# Shaping a minibinder for a bacterial ester cyclase

Target, a bacterial ester cyclase or one domain of it: MQDEYLDDTPGARKDLFRRLIELYALGDVDALRPLVAADYVGHTAAGDRDWAEFRQSILNFHQIFEYAPDSFIVEDQFVEGDKVATRMTAHVRSRETGEAMTMIGINLAVIRGGQIREEWNTWEMVGSPAKDGEGAADNASLSVRGASTSG

Starting minibinder, 81 residues: MSEAKKKIKKKKKALEYIAKHSPDLSELAKELIERLEELEKKDDDFEEAKEAVQKYIMIINEGAGKISEKKIKEIMKILLE

Predicted structure:
């Protein structure tokens, strides 16, 4: 359709969502705006939001958390019709305390015409801050030689 | 009073403000206040109190639209400490 927007294929819809979270991590709300439909609605546990509220929440979070371009990791993603489901992890650092923090999110987005039109999300902080060496035991890295378990 | 208990009291005051000024978050804020009061009584590790509040930080920010930007920034810093 338009050269500026991705095609409405399943792959293009996945790519659009990945682009959205990349721009979120950059805090680039101006670049985000054309990818968000004029009638956008975001559904959260604390109520619905429009674009103006979404934009402001991004700016607020960037004042509170330090993001890197790769702060968001897509863990799983699939498409059915115009809906994109994404399971992701966010890695940020508190600007106030310097503490590294990890959150998991599940998102369902309606993406059409190169724009997100509607989404449902939920987020949860995972794990305690490092409690000595025990935190390393919960990583499921099978590539670590000899480190299959620890106490 | 320990440093941890001072931080728990600050978190409770911030949540009281949320409960009063954001209808969408009022029940969550009240539940978190009750949870913090229970943890205070148990002489529990501050870490558990911190974790209980931090679990909902994304939801709190998403629903704080009725609170001024300056005030929510102050509140979120307290909740994340």
């Amino acid at each position: 359709m338009q050269d500026e927007y991705l095609d409405d294929t399943p792959g293009a819809r996945k790519d659009l969502f990945r682009r959205l979270i990349e721009l979120y991590a950059l805090g680039d709300v101006d670049a985000l705006r054309p990818l968000v439909a004029a009638d956008y609605v975001g559904h959260t546990a604390a109520g619905d939001r429009d674009w103006a509220e979404f934009r402001q929440s991004i700016l607020n979070f960037h004042q509170i958390f330090e993001y890197a371009p790769d702060s968001f990791i897509v863990e799983d993603q699939f498409v059915e019709g115009d809906k994109v489901a994404t399971r992701m992890t966010a890695h940020v650092r508190s600007r106030e305390t310097g503490e590294a923090m990890t959150m998991i999110g599940i998102n369902l987005a309606v993406i059409r015409g190169g724009q997100i039109r509607e989404e449902w999300n939920t987020w949860e902080m995972v794990g305690s801050p490092a409690k000595d060496g025990e935190g390393a035991a919960d990583n499921a890295s099978l590539s670590v030689r000899g480190a299959s378990t620890s106490g | 009073m320990s440093e941890a208990k001072k931080k728990i009291k600050k978190k409770k005051k911030a949540l009281e403000y949320i409960a009063k000024h954001s209808p969408d978050l009022s029940e969550l804020a009240k539940e978190l206040i009750e949870r913090l009061e229970e943890l205070e009584k148990k002489d529990d590790d501050f870490e558990e109190a911190k974790e209980a509040v931090q679990k909902y930080i994304m939801i709190i920010n998403e629903g704080a639209g009725k609170i001024s930007e300056k005030k929510i920034k102050e509140i979120m810093k307290i909740l994340l400490e």

The target's site includes a loop from Thr44 to Arg49, a helical stretch from Glu53 to Ile64 followed by Phe65, strands bearing Met101, Met103, Trp123 and Met125, and a loop from Ser128 to Asp132. All structures and binding effects here are computed predictions, not experimental measurements.

Each variant is made from, and compared with, the best design so far, called the baseline. Initially this is the starting design, which has no reliable placement on the target. Changes are always in the binder.

## Binder helices 3 and 4

Q: What comes of making Glu51Lys and Lys55Met in helix 3, where neither original residue has a defined partner?

A: The variant is predicted to bind more weakly. Its placement remains uncertain, so no contacts explain the decline.

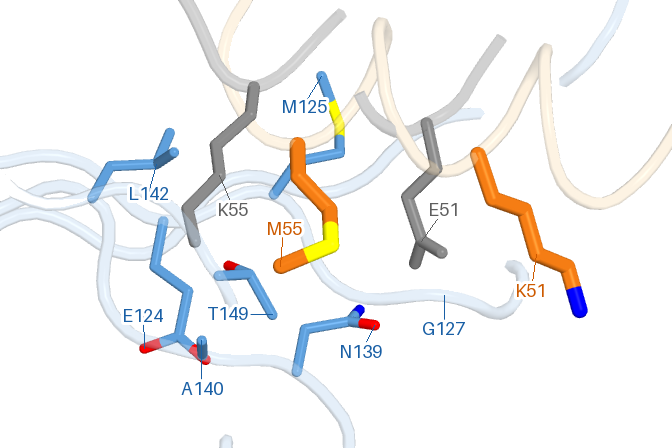
Glu51Lys and Lys55Met, with old side chains in gray, new ones in orange, and target residues including Glu124 and Met125 in blue. These views use one predicted model apiece and draw its polar contacts as dashes; the text goes by what most predictions agree on, which may be fewer bonds.

Q: How does helix 3 respond to Lys55Ile with Ile57Tyr?

A: Weaker binding is predicted. Removing a charge and adding a ring leave the binder without a settled position.

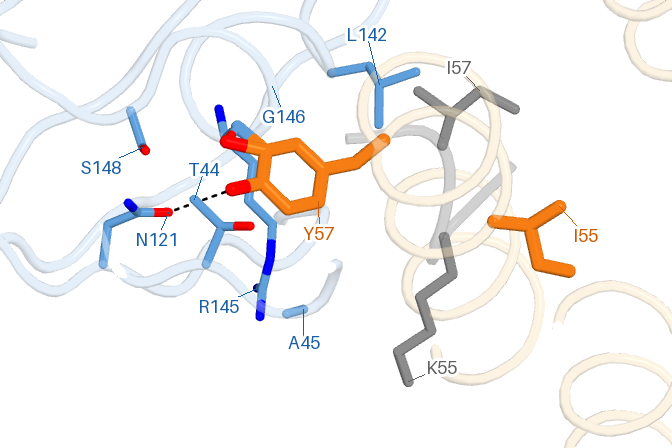
Lys55Ile and Ile57Tyr, with target residues including Thr44, Ala45 and Asn121.

Q: What about Asp45Tyr in a loop and Leu80Ile in helix 4?

A: Predicted binding is about the same, and neither change is kept. Ile80 rests against the target's Phe65, a reasonable nonpolar pairing, while Tyr45 finds no lasting partner.

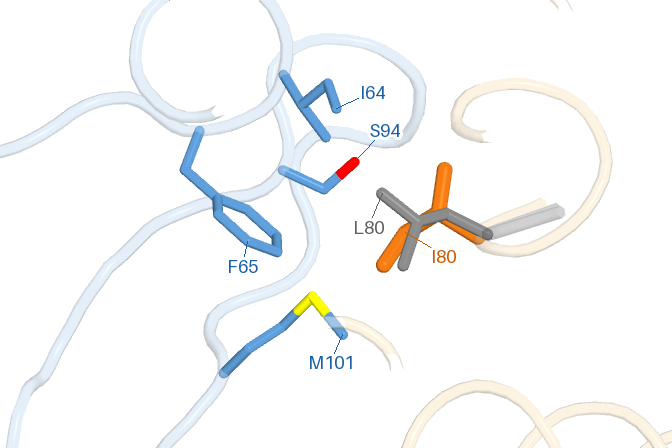
Leu80Ile, with the target's Ile64, Phe65, Ser94 and Met101.

Q: What follows from Ile59Met in helix 3 and Lys77Tyr in helix 4?

A: This variant is predicted to bind more weakly. There is no dependable interface from which to read a cause.

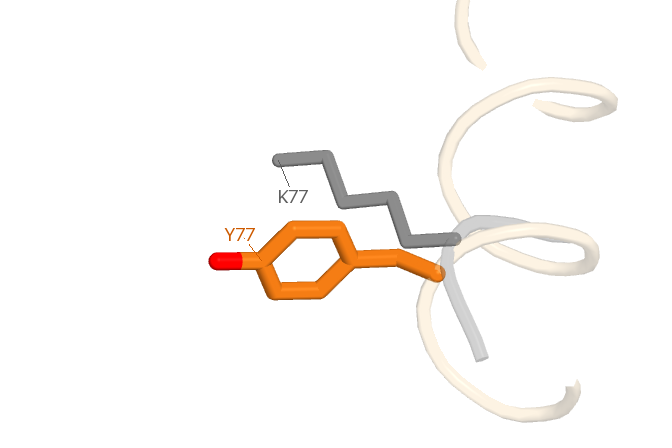
Lys77Tyr, with the old binder overlaid on the new pose and no target residue near enough to draw.

Q: How does replacing helix 3 charges through Glu47Leu and Lys55Tyr turn out?

A: Predicted binding weakens, and the added nonpolar surface brings no definite placement.

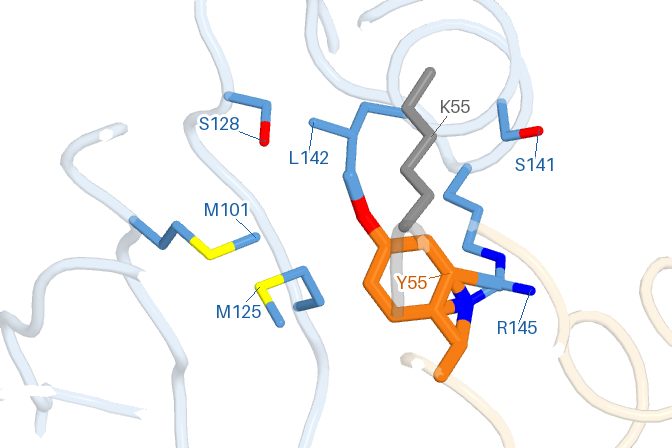
Lys55Tyr, with the old binder overlaid on the new pose and target residues including Met101, Met125 and Ser128.

Q: Suppose helix 3 takes Glu47Lys and Asn61Asp, reversing one charge and adding another?

A: The design is predicted to bind more weakly. Its position stays unresolved, as does the reason.

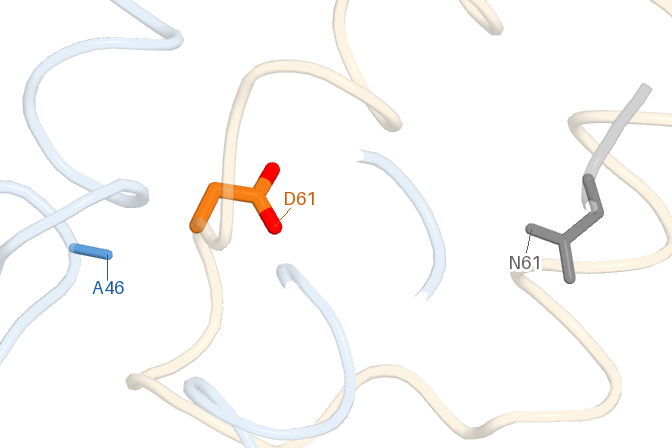
Asn61Asp and the target's Ala46, with the old binder overlaid on the new pose.

Q: What happens with Asn61Leu in helix 3 and Ile72Asn in helix 4?

A: The variant is predicted to bind far more tightly and becomes the baseline. Leu61 nestles against the target's Phe61, Ile64 and Phe65, whereas Asn72 only grazes the target's Asn60. Leucine probably covers this greasy patch better than polar asparagine or charged aspartate, although its effect cannot be separated from that of Ile72Asn.

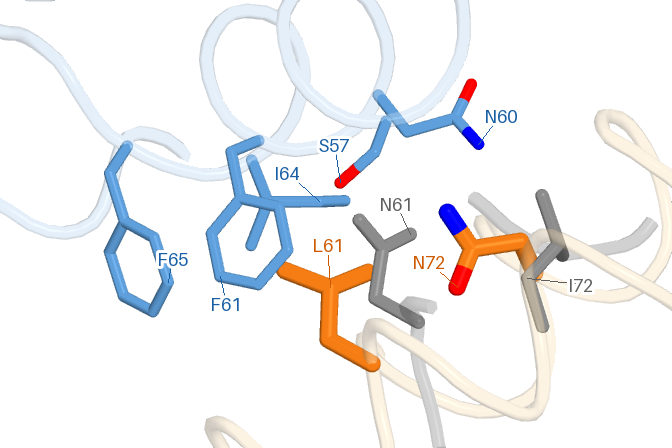
Asn61Leu and Ile72Asn, with the target's Ser57, Asn60, Phe61, Ile64 and Phe65.

## Around the target's Ala46 loop and Phe61 patch

Q: In this baseline, Leu25 of helix 2 touches the target's Ala46, and Ile59 touches the target's Ala45. What do Leu25Ala and Ile59Tyr do?

A: Much weaker binding is predicted, and the placement becomes uncertain. Alanine may be too short to reach the loop, tyrosine may crowd it, or both.

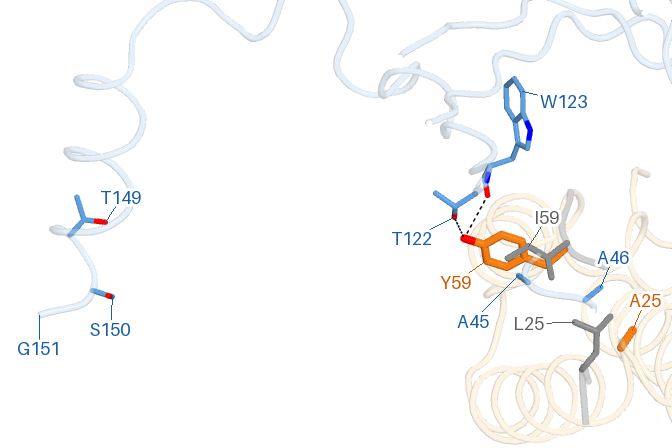
Leu25Ala and Ile59Tyr, with target residues including Ala45, Ala46 and Trp123.

Q: Binder Leu61 covers the Phe61 patch, while Lys66 hydrogen-bonds to the target backbone at Ala46, Gly47 and Asp48. How do Leu61Trp and Lys66Phe fare?

A: The variant is predicted to bind far more weakly, with no dependable arrangement. Phenylalanine's side chain cannot donate lysine's hydrogen bonds, and tryptophan may be too bulky for the patch.

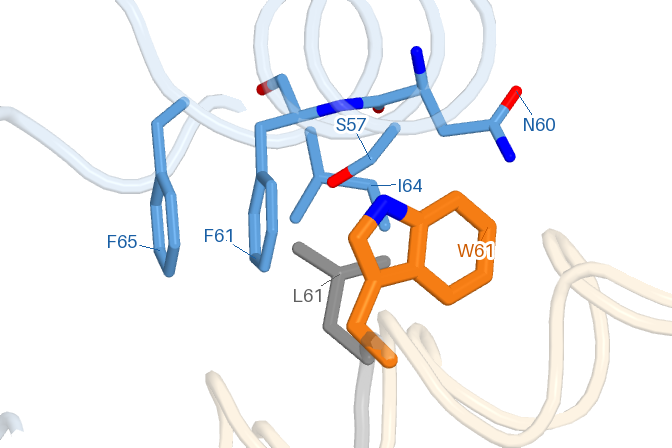
Leu61Trp, with the target's Ser57, Asn60, Phe61, Ile64 and Phe65.

Q: Gln54 in helix 3 lies against the target's Met101, and Glu69 in a binder loop brushes the target's Gln56 and Asn60. What results from Gln54Phe and Glu69Asp?

A: This design is predicted to bind more weakly. The binder shifts, Phe54 meets the target's Met125, and Asp69 has no consistent partner. Binder Leu28 gains contact with the target's Ala46, and Glu62 hydrogen-bonds to the neighboring Ala45 backbone. However, binder Asp24 leaves the target's Ala46 and Gly47 and approaches its similarly charged Glu53, while binder Lys50 loses a salt bridge to the target's Glu99. The repulsion and lost contacts may together outweigh the gains.

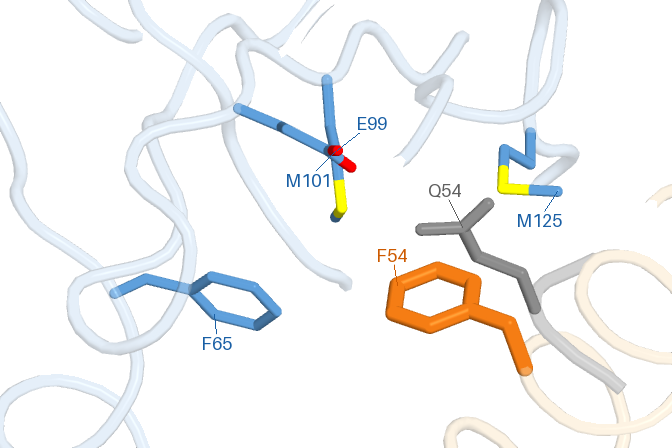
Gln54Phe, with the target's Phe65, Glu99, Met101 and Met125.

Q: With Ile59 on the target's Ala45 and Glu69 skimming its Gln56 and Asn60, what is the effect of Ile59Glu and Glu69Lys?

A: Predicted binding is essentially unchanged, so the baseline stays. Glu59 still touches Ala45, and Lys69 leans on Gln56. Binder Leu25 also reaches Ala45, while Gln54 loses the target's Met101. Glutamate's carbon stem may stand in for isoleucine here, or gains and losses may cancel.

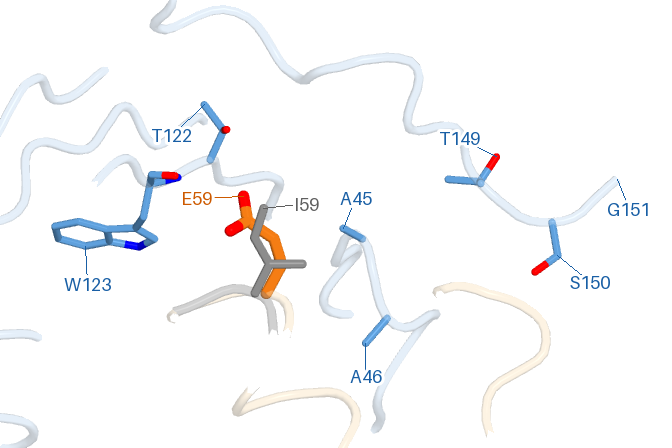
Ile59Glu, with target residues including Ala45, Ala46 and Trp123.

Q: Met58 in helix 3 sits against the target's Phe61, Met103 and Trp123, a turn from Leu61 on its patch. What do Met58Arg and Leu61Ile bring?

A: Predicted binding falls sharply, and the interface is no longer well defined. Arginine would put a charge among nonpolar groups, and isoleucine, branching nearer the backbone, may fit less well than leucine. Either could be responsible.

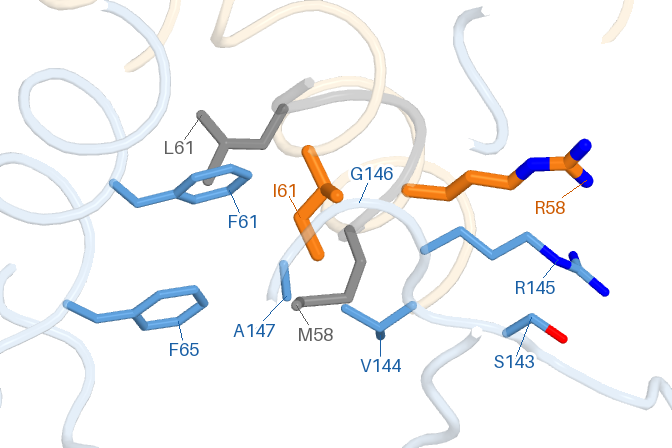
Met58Arg and Leu61Ile, with target residues including Phe61 and Phe65.

Q: Binder Leu25 meets the target's Ala46, and Leu61 its Phe61 patch. What if the changes are Leu25Pro and Leu61Val?

A: The variant is predicted to bind much more weakly and cannot be placed reliably. Proline may distort helix 2, while the shorter valine may cover less of the patch.

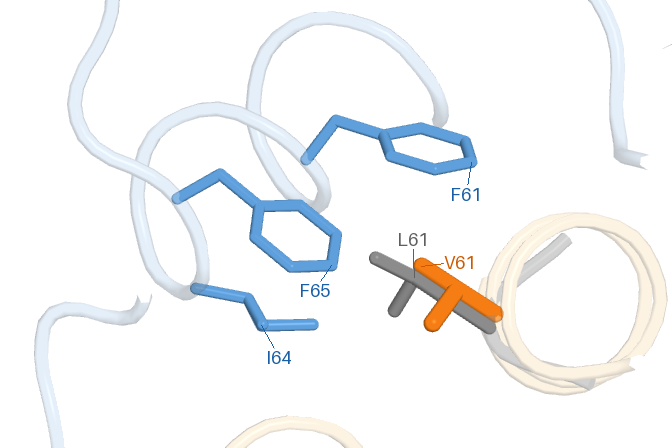
Leu61Val, with the target's Phe61, Ile64 and Phe65.

Q: Asp24 in helix 2 rests on the target's Ala46 and Gly47. Glu62 in helix 3 also touches Ala46, with a salt bridge to the target's Arg49 and a hydrogen bond to its Ser57. How do Asp24Trp and Glu62Val compare?

A: Far weaker binding is predicted, with no clear docking position. Valine cannot reproduce glutamate's polar bonds, and tryptophan may lack room beside the loop.

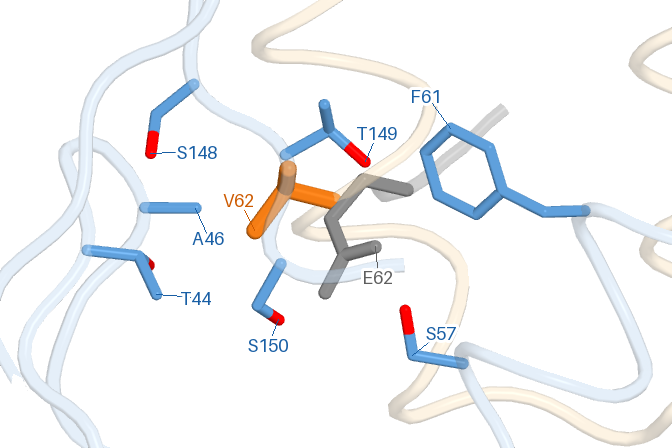
Glu62Val, with target residues including Thr44, Ala46, Ser57 and Phe61.

Q: Given Leu61 on the nonpolar patch and Glu62 bonded to the target's Arg49 and Ser57, where do Leu61Pro and Glu62Gln lead?

A: The design is predicted to bind far more weakly and loses its defined placement. Proline probably disrupts helix 3, and glutamine, though able to hydrogen-bond, lacks the charge for a salt bridge.

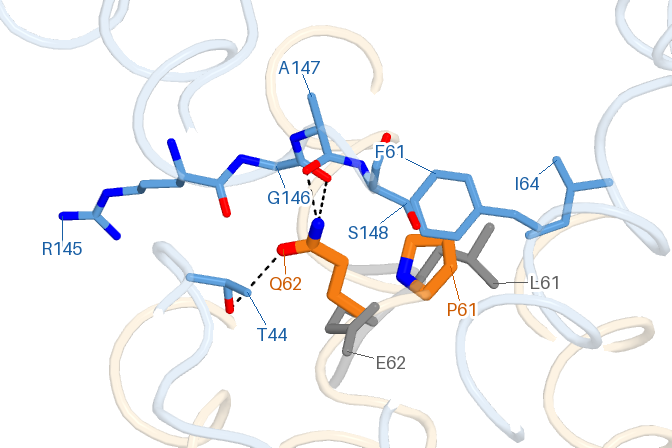
Leu61Pro and Glu62Gln, with target residues including Thr44, Phe61 and Ile64.

## The target's Ser128 loop

Q: Lys10 in helix 1 has no regular target partner, while Glu51 in helix 3 touches and hydrogen-bonds to the target's Ser128. What do Lys10Arg and Glu51Ser do?

A: The variant is predicted to bind far more tightly, and both changes are kept. Arg10 makes no lasting contact, and Ser51 only brushes the target's Pro129. The binder shifts, however, bringing its Gln54 against Ser128 and Pro129, with a backbone hydrogen bond to Ser128. Binder Lys50, Gln54 and Lys55 give up the target's Glu99, Met101 and Glu124, respectively. The smaller serine may let helix 3 settle against this loop, but a contribution from Arg10 cannot be excluded.

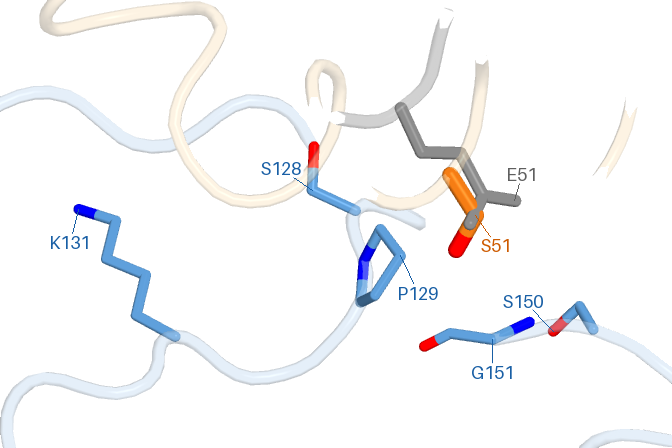
Glu51Ser, with target residues including Ser128, Pro129 and Lys131.

## The whole interface

The best design carries Lys10Arg, Glu51Ser, Asn61Leu and Ile72Asn. It has a confidently modelled interface and is predicted to bind far more tightly than the start.

Final sequence: MSEAKKKIKRKKKALEYIAKHSPDLSELAKELIERLEELEKKDDDFEEAKSAVQKYIMIILEGAGKISEKKNKEIMKILLE

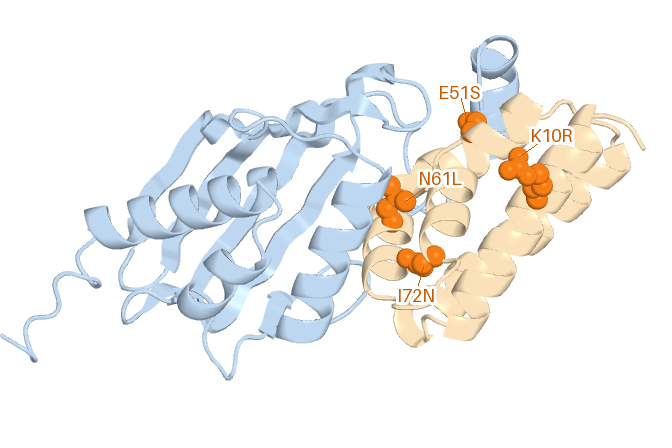
The final complex, with the target pale blue, the binder pale orange, and side chains that differ from the start as orange spheres.

The predictions favor a nonpolar core on helix 3: Leu61 against the target's Phe61 and Phe65, Met58 against its Met103, Trp123 and Met125, and Ile57 also on Met125. Binder Met76 and Leu80 extend this surface from helix 4. Leucine looks the best choice tried at position 61, although every alternative came with a second change.

Around that core, they favor binder Asp24, Leu25 and Ile59 along the target's Ala46 loop, with a donor such as Lys66 bonding to its backbone. Glu62 seems worth retaining, though it is not among the final contacts. A small residue at binder position 51 appears compatible with Gln54, Lys55 and Tyr56 lining the target's Ser128 loop, and a positive Lys77 pairs with the target's Glu96.

With the caveat that changes came in pairs, the predictions argue against prolines in the contacting helices, charge in the nonpolar core, bulky rings beside the Ala46 loop, and removing the charged groups at binder positions 62 and 66.